# Substitutions at the interface of an antibody and an EthD domain-containing protein

The starting design is an antibody Fv that sits against a largely helical patch of its target, a bacterial EthD domain-containing protein. All structures and binding changes here are computational predictions rather than laboratory observations.

Target sequence: MIKVFGYLKRKPGLSAQEFADYYESNHVPLVLSKAFTPTVYKRNYLQRGDAFNVEGDEIGFDCMTELVFADRDELLAWLSSLGGDEIARDEENFIDRAATRAYVVDERTTAG

Starting design: VH: EVTLKESGPALVKPTQTLTLTCTFSGFLDLKSAHYLGWIRQPPGKALEWLANIEWDDNIIYNPSLKNRLTISKDTSKNQVVLTMTNMDPVDTATYYCARVISNIITVWGQGTMVTVSS VL: DIQMTQSPSSLSASVGDRVTITCLASEDIDKFLAWYQQKPGKAPKLLIYAADGLRSGVPSRFSGSGSGTDYTLTISSLQPEDFATYYCQQLYSPVLTFGGGTKVEIK

Co-folded model of the target and the binder:
């Protein structure tokens, strides 16, 4: 298994709600129309204003997209399916692409 | 690391049926191990795709050869089998098993040379 | 079927040369194109996916570019191990088709 976190910053001028609505209603369906469904495909939206958040700091994202694939070849194939211009243009509708980051992680889990 | 190993006859007579077996190993998740296909390459010539079989048993054949090809899998043995009927000398080629995910060939076997002659 | 026309069919080059190989698709394939390298007596291996995505472990001297119907593989400074045959393959249609190959030989 390989896990990836994408940290997406919303496009300047969008509200958090507009960003989430676009991602769920437009972008996710477009992605799944082009590519197979990953083992895990979760969008974790930052709950702005929550008492446990440190929002006085610059927060570099509005959504942490969580992805899991069986292996690196599946990740490569998934990225390839999303490499066309249509996905890139759709990202420009709701994402600040220059501020977006993605990382492969080594997940450690406590049983329980 | 994923590995693929082809096995089958090195020599086949014209009109006979060729059966090739691909044995795969090195997968951590067998669900994704079943995106397998076959490509051939005549000596000194370009690659030609033959068939793909996916995890859900969706099968896609090269339209020019579909009446001669059958692809199947035996998940209990980690094998994919290609059968090609009515072999002809023009079918002489190296036959590759391949891992094919979303049309991308991510892993190739070493290939097996099949000669069709009387 | 999507026809892939690859040029040149062969070329001669010296170590250190910049080499370009062209692949033309019979229709717009929207960057859904892969490049493979094949050395004599060996199976091909994937170099580039989605026109410009470099597979992990492939040297940075390899790069891909293009859009629509026109695609290019570039080797910025040819090395001895790069003398091989290169194939493009469209990823757009599930009926997989390859270019005819470009053989890169020592001058």
């Amino acid at each position: 298994m390989i896990k990836v976190f994408g940290y997406l910053k919303r496009k300047p001028g969008l509200s958090a709600q507009e960003f989430a609505d676009y991602y769920e209603s437009n972008h996710v369906p477009l992605v799944l129309s082009k590519a197979f469904t990953p083992t895990v495909y979760k969008r974790n939206y930052l709950q702005r204003g929550d008492a446990f958040n440190v929002e006085g700091d610059e927060i570099g994202f509005d959504c942490m997209t969580e992805l899991v694939f069986a292996d690196r070849d599946e990740l490569l194939a998934w990225l390839s399916s999303l490499g066309g211009d249509e996905i890139a243009r759709d990202e420009e509708n709701f994402i600040d692409r220059a501020a977006t980051r993605a990382y492969v992680v080594d997940e450690r889990t406590t049983a329980g | 690391e994923v590995t693929l190993k082809e096995s089958g006859p090195a020599l086949v007579k014209p009109t006979q049926t060729l059966t090739l077996t691909c044995t795969f190993s090195g997968f951590l998740d067998l669900k994704s191990a079943h995106y397998l296909g076959w490509i051939r390459q005549p000596p000194g010539k370009a690659l030609e795709w033959l068939a793909n079989i996916e995890w859900d048993d969706n099968i896609i054949y090269n339209p020019s050869l579909k009446n001669r090809l059958t692809i199947s899998k035996d998940t209990s043995k980690n094998q994919v089998v290609l059968t090609m009927t009515n072999m002809d000398p023009v079918d002489t080629a190296t036959y590759y098993c391949a891992r094919v995910i979303s049309n991308i060939i991510t892993v190739w076997g070493q290939g097996t040379m099949v000669t069709v002659s009387s | 079927d999507i026809q892939m026309t690859q040029s040149p069919s062969s070329l001669s080059a010296s170590v250190g040369d910049r080499v370009t190989i062209t692949c033309l698709a019979s229709e717009d394939i929207d960057k859904f194109l892969a490049w493979y390298q094949q050395k004599p007596g060996k199976a091909p291996k994937l170099l580039i996916y989605a026109a410009d995505g470099l597979r992990s472990g492939v040297p940075s001297r390899f790069s891909g570019s293009g859009s629509g119907t026109d695609y290019t593989l570039t080797i910025s400074s040819l090395q001895p191990e790069d003398f091989a045959t290169y194939y493009c393959q469209q990823l757009y249609s599930p009926v997989l088709t390859f270019g005819g190959g470009t053989k890169v030989e020592i001058k």

Binder residues carry H: for the heavy chain or L: for the light chain, and target residues have no prefix. Numbering is sequential along each chain.

CDR-H3 meets the target's acidic D71, D73 and E74 and extends over F36, L76, A77 and S80. The light chain follows the surface from D73 to D85. Each variant is compared with the reference, the best design so far.

## H:R99->Y

Q: H:R99 in CDR-H3 forms salt bridges with D71 and D73. What happens with tyrosine in its place?

A: The variant is predicted to bind far worse. It has no reliable modelled pose, but a neutral ring probably cannot replace a positive charge between these aspartates.

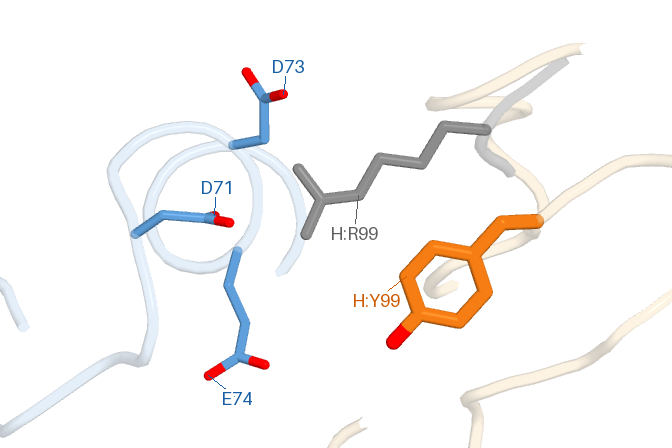
H:R99->Y near D71, D73 and E74, with the old side chain gray, the new one orange and target residues blue. Dashes in these pictures mark polar contacts in a single prediction; the description keeps to bonds found in a majority of the models.

## L:Y49->Q

Q: The framework residue L:Y49 rests against L76 and S80. How does glutamine compare?

A: Predicted affinity is lower, and the binder's placement is uncertain. A flexible amide likely covers L76 less well than a broad aromatic ring.

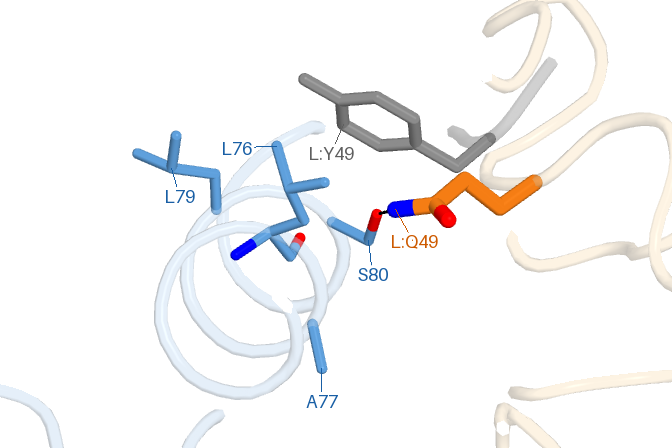
L:Y49->Q beside target residues L76, A77, L79 and S80.

## L:R55->N

Q: L:R55 in CDR-L2 makes a salt bridge with D73 and touches L76. What does asparagine do here?

A: Predicted affinity is about the same, so the reference stays. Asparagine keeps the L76 contact without the salt bridge, which may be dispensable because H:R99 also pairs with D73.

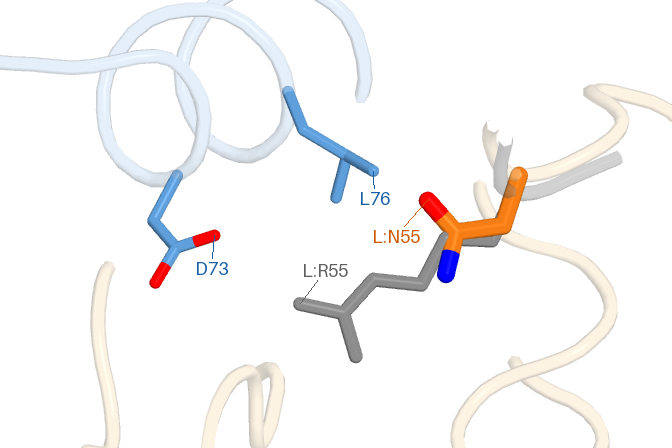
L:R55->N with target residues D73 and L76.

## H:I101->W

Q: H:I101 in CDR-H3 nestles among F36, D73, E74 and A77. How does tryptophan fare?

A: This variant is predicted to bind much worse. No dependable pose emerges, though the large indole plausibly needs more room than the site offers.

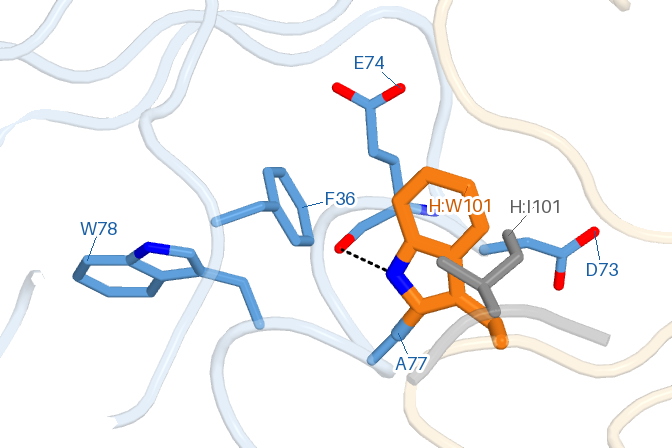
H:I101->W among target residues F36, D73, E74, A77 and W78.

## H:I104->Y

Q: H:I104, also in CDR-H3, lies against L76, A77 and S80. What if it becomes tyrosine?

A: Predicted affinity is far lower, and the new contacts cannot be assigned. The longer, rigid side chain may crowd the target helix.

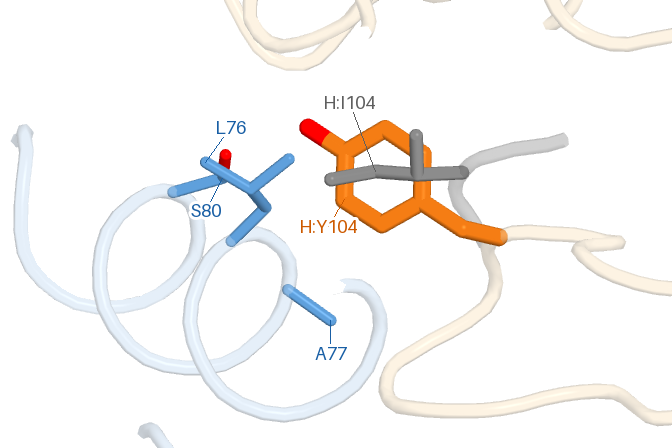
H:I104->Y next to target residues L76, A77 and S80.

## L:F32->Y

Q: L:F32 in CDR-L1 contacts S81. What does adding a hydroxyl to its ring change?

A: The variant is predicted to bind better and becomes the reference. Tyrosine keeps the S81 contact, hydrogen-bonds to that residue's backbone and reaches G84. A polar group seems to suit this stretch of accessible backbone.

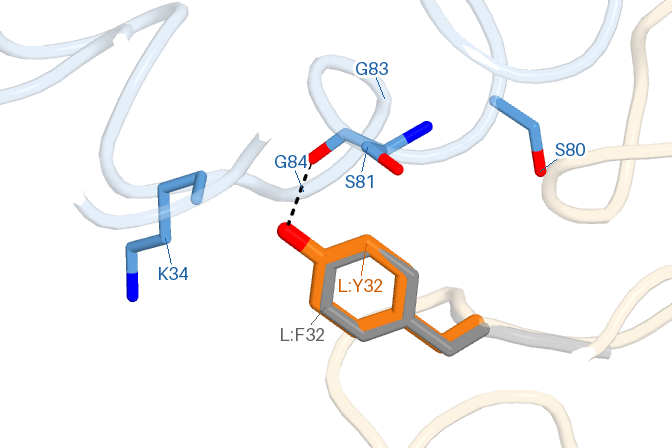
L:F32->Y near target residues K34, S81 and G84.

## L:Y32->N

Q: L:Y32 now touches S81 and G84 and bonds to the S81 backbone. How does the smaller asparagine compare?

A: It is predicted to bind about equally well, and tyrosine stays. Asparagine only grazes S80, so the contacts do not explain the result. Polarity, which both residues offer over phenylalanine, may matter more than a particular hydrogen bond.

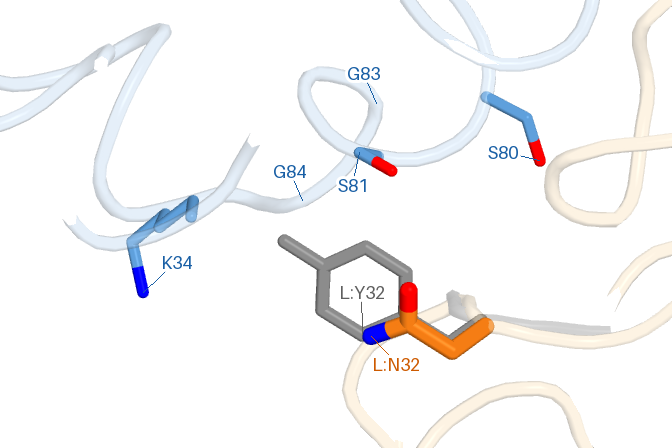
L:Y32->N near target residues S80, S81 and G84.

## L:Y49->Q alongside L:Y32

Q: In the current reference, L:Y49 touches L79 as well as L76 and S80. What does glutamine do in this setting?

A: Predicted affinity is much lower, with no trustworthy pose. Losing the ring probably leaves the target's leucines poorly covered.

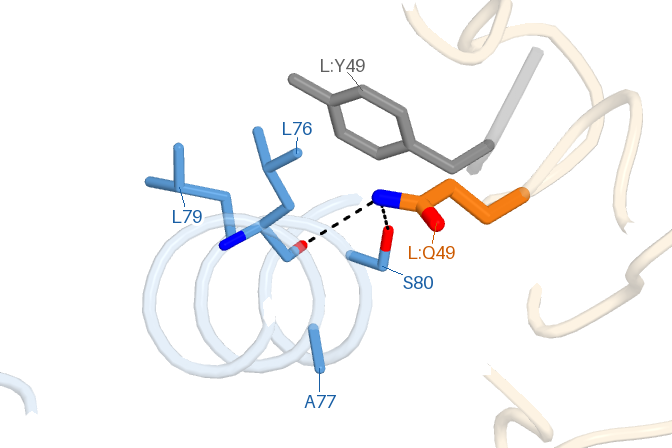
L:Y49->Q with target residues L76, A77, L79 and S80.

## L:Y49->R

Q: What if arginine, long and flat at its tip, replaces L:Y49 against L76, L79 and S80?

A: The variant is predicted to bind far worse. Its placement is unresolved, but a likely cost is putting a charge against leucines.

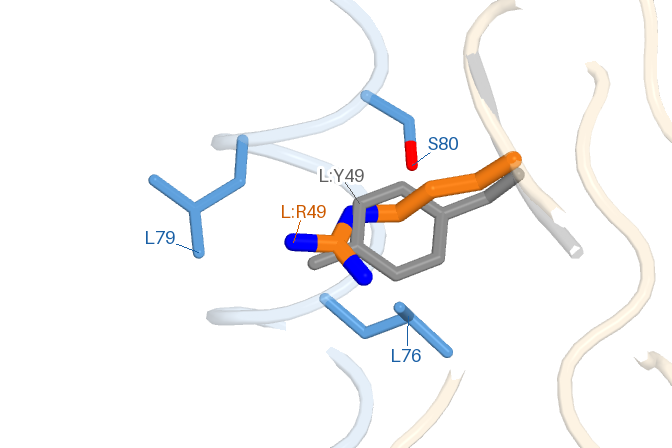
L:Y49->R beside target residues L76, L79 and S80.

## H:R99->Y alongside L:Y32

Q: H:R99 still pairs with D71 and D73. How does tyrosine fare in the updated reference?

A: Once again, predicted affinity is far lower and the pose is uncertain. The change in CDR-L1 apparently does not relieve the need for this charge.

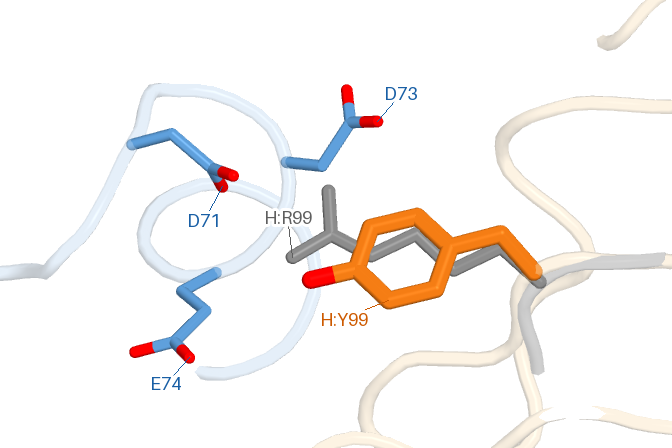
H:R99->Y laid onto the earlier design's pose, near target residues D71, D73 and E74.

## L:Y49->M

Q: L:Y49 covers L76, L79 and S80. What happens with methionine, which is hydrophobic and flexible?

A: It is predicted to bind much worse. Methionine reaches L76 and S80 but not L79, and L:D30 loses its contact with G84. Together with glutamine and arginine, this suggests that the ring's shape matters beyond simple hydrophobicity.

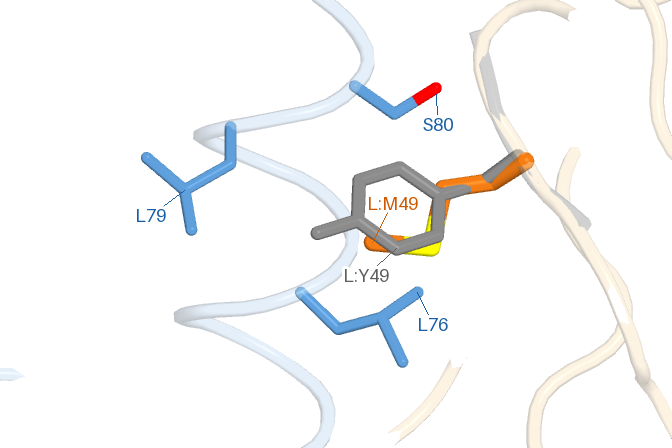
L:Y49->M beside target residues L76, L79 and S80.

## H:R99->I

Q: H:R99 bridges to D71 and D73. What is the effect of the compact, branched isoleucine?

A: Predicted affinity is far lower, with no pose firm enough to interpret. Isoleucine and tyrosine differ in shape yet fare alike, pointing to the lost salt bridges as the likely cause.

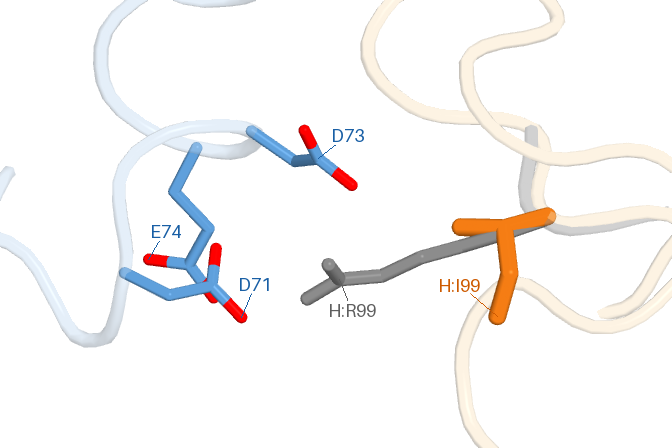
H:R99->I laid onto the earlier design's pose, near target residues D71, D73 and E74.

## H:T106->V

Q: H:T106 in CDR-H3 touches D73 and hydrogen-bonds to it. What follows when valine swaps its hydroxyl for a methyl group?

A: Predicted affinity is higher, and this variant becomes the reference. Valine still sits against D73, without the hydrogen bond. The contacts offer no clear explanation, though burying the hydroxyl may cost more than its bond returns.

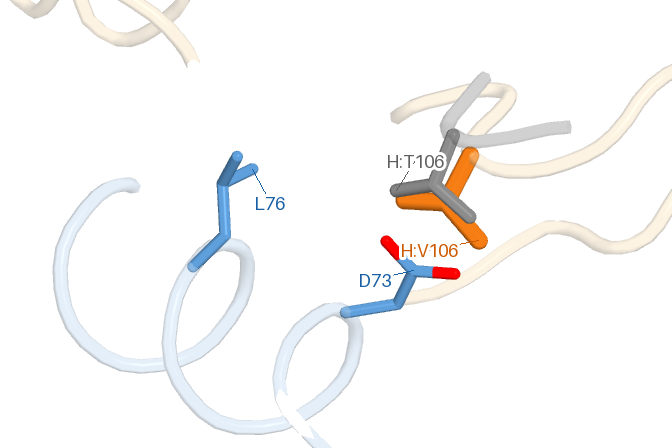
H:T106->V with target residues D73 and L76.

## H:S102->L

Q: In this reference, H:S102 in CDR-H3 contacts A77 and hydrogen-bonds to S81. How does leucine compare?

A: The variant is predicted to bind worse. Leucine touches A35, F36 and A77, but the S81 bond disappears, and H:H34 loses its contacts with F36 and E74, including a hydrogen bond to E74. The extra bulk seems to displace a useful neighbor.

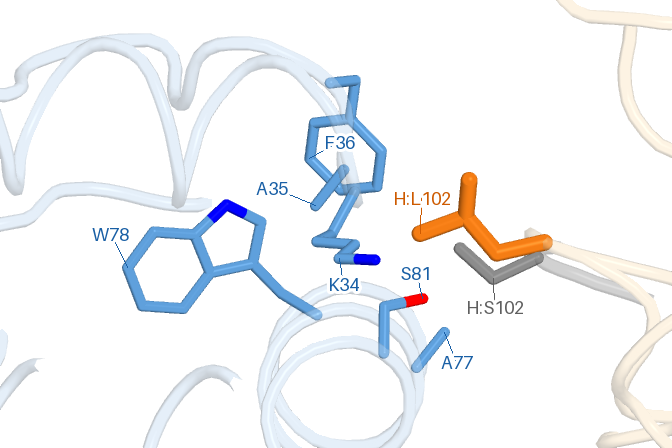
H:S102->L among target residues A35, F36, A77 and S81.

## H:S102->G

Q: What if H:S102, with its A77 contact and S81 hydrogen bond, becomes glycine?

A: This variant is predicted to bind better and takes over as the reference. Glycine only brushes S81. Elsewhere, L:Y32 regains a G84 contact missing from the preceding reference, while H:I101 no longer touches D73. Given the leucine result, a smaller residue may let the loop settle more comfortably.

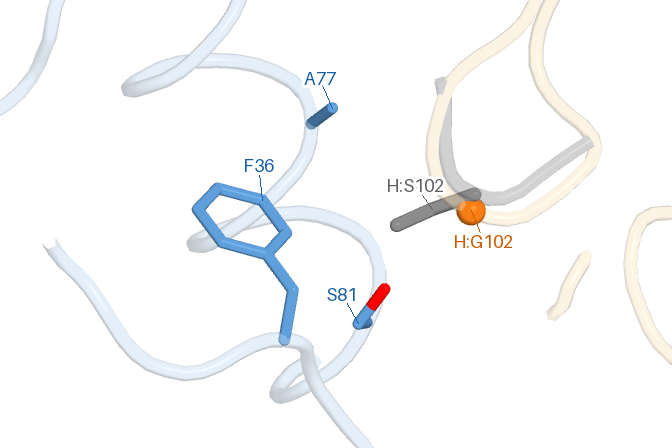
H:S102->G near target residues F36, A77 and S81.

## H:H34->R

Q: H:H34 in CDR-H1 lies against F36 and E74 and hydrogen-bonds to E74. What does arginine do there?

A: Predicted affinity is lower, so histidine stays. Arginine keeps the F36 contact and forms a salt bridge with E74. H:I101 touches D73 again, but H:L28 loses its contact with M1. Fitting the longer side chain may cost more than the charge pair provides.

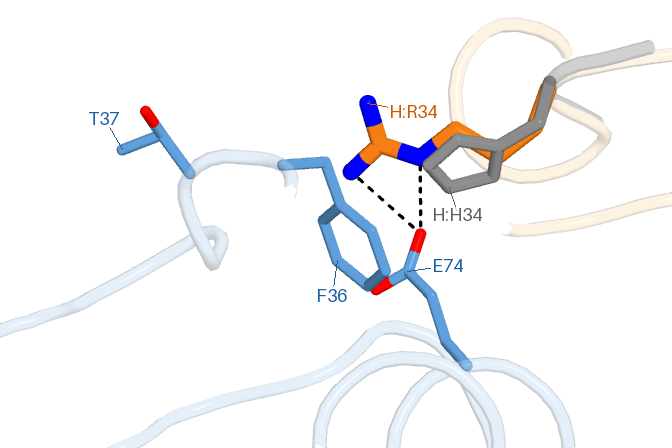
H:H34->R beside target residues F36, T37 and E74.

## The design with L:F32->Y, H:T106->V and H:S102->G

The best design of the series carries these three substitutions and is predicted to bind far better than the start, with a confidently modelled interface.

Final design: VH: EVTLKESGPALVKPTQTLTLTCTFSGFLDLKSAHYLGWIRQPPGKALEWLANIEWDDNIIYNPSLKNRLTISKDTSKNQVVLTMTNMDPVDTATYYCARVIGNIIVVWGQGTMVTVSS VL: DIQMTQSPSSLSASVGDRVTITCLASEDIDKYLAWYQQKPGKAPKLLIYAADGLRSGVPSRFSGSGSGTDYTLTISSLQPEDFATYYCQQLYSPVLTFGGGTKVEIK

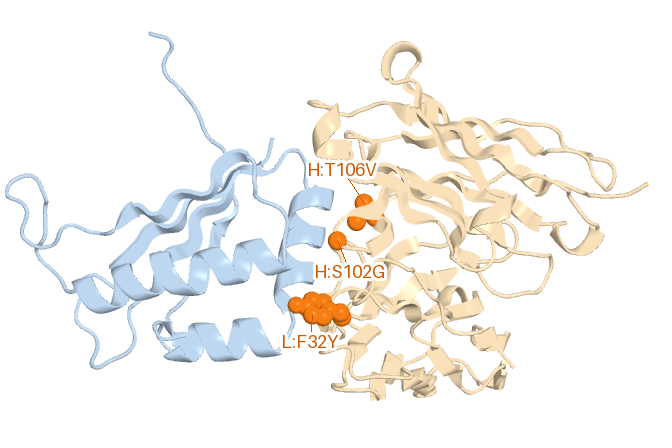
The whole final complex, with the target pale blue, the binder pale orange and side chains that differ from the start as orange spheres.

## What this target wants from a binder

The predictions favor arginine at H:99, facing D71 and D73, and tyrosine at L:49, over L76 and S80. They also favor the moderate hydrophobic bulk of H:I101 and H:I104 around A77. These positions appear to carry the interface, while the salt bridge from L:R55 seems optional.

Around them, the predictions prefer a polar tyrosine or asparagine to phenylalanine at L:32, valine to threonine at H:106, glycine to serine or leucine at H:102, and histidine to arginine at H:34.

They argue against neutralizing H:R99, removing the ring of L:Y49, or adding bulk at H:101, H:102 or H:104. A new salt bridge can accompany lower predicted affinity and a lost hydrogen bond higher, so each contact is best judged together with its effect on its neighbors.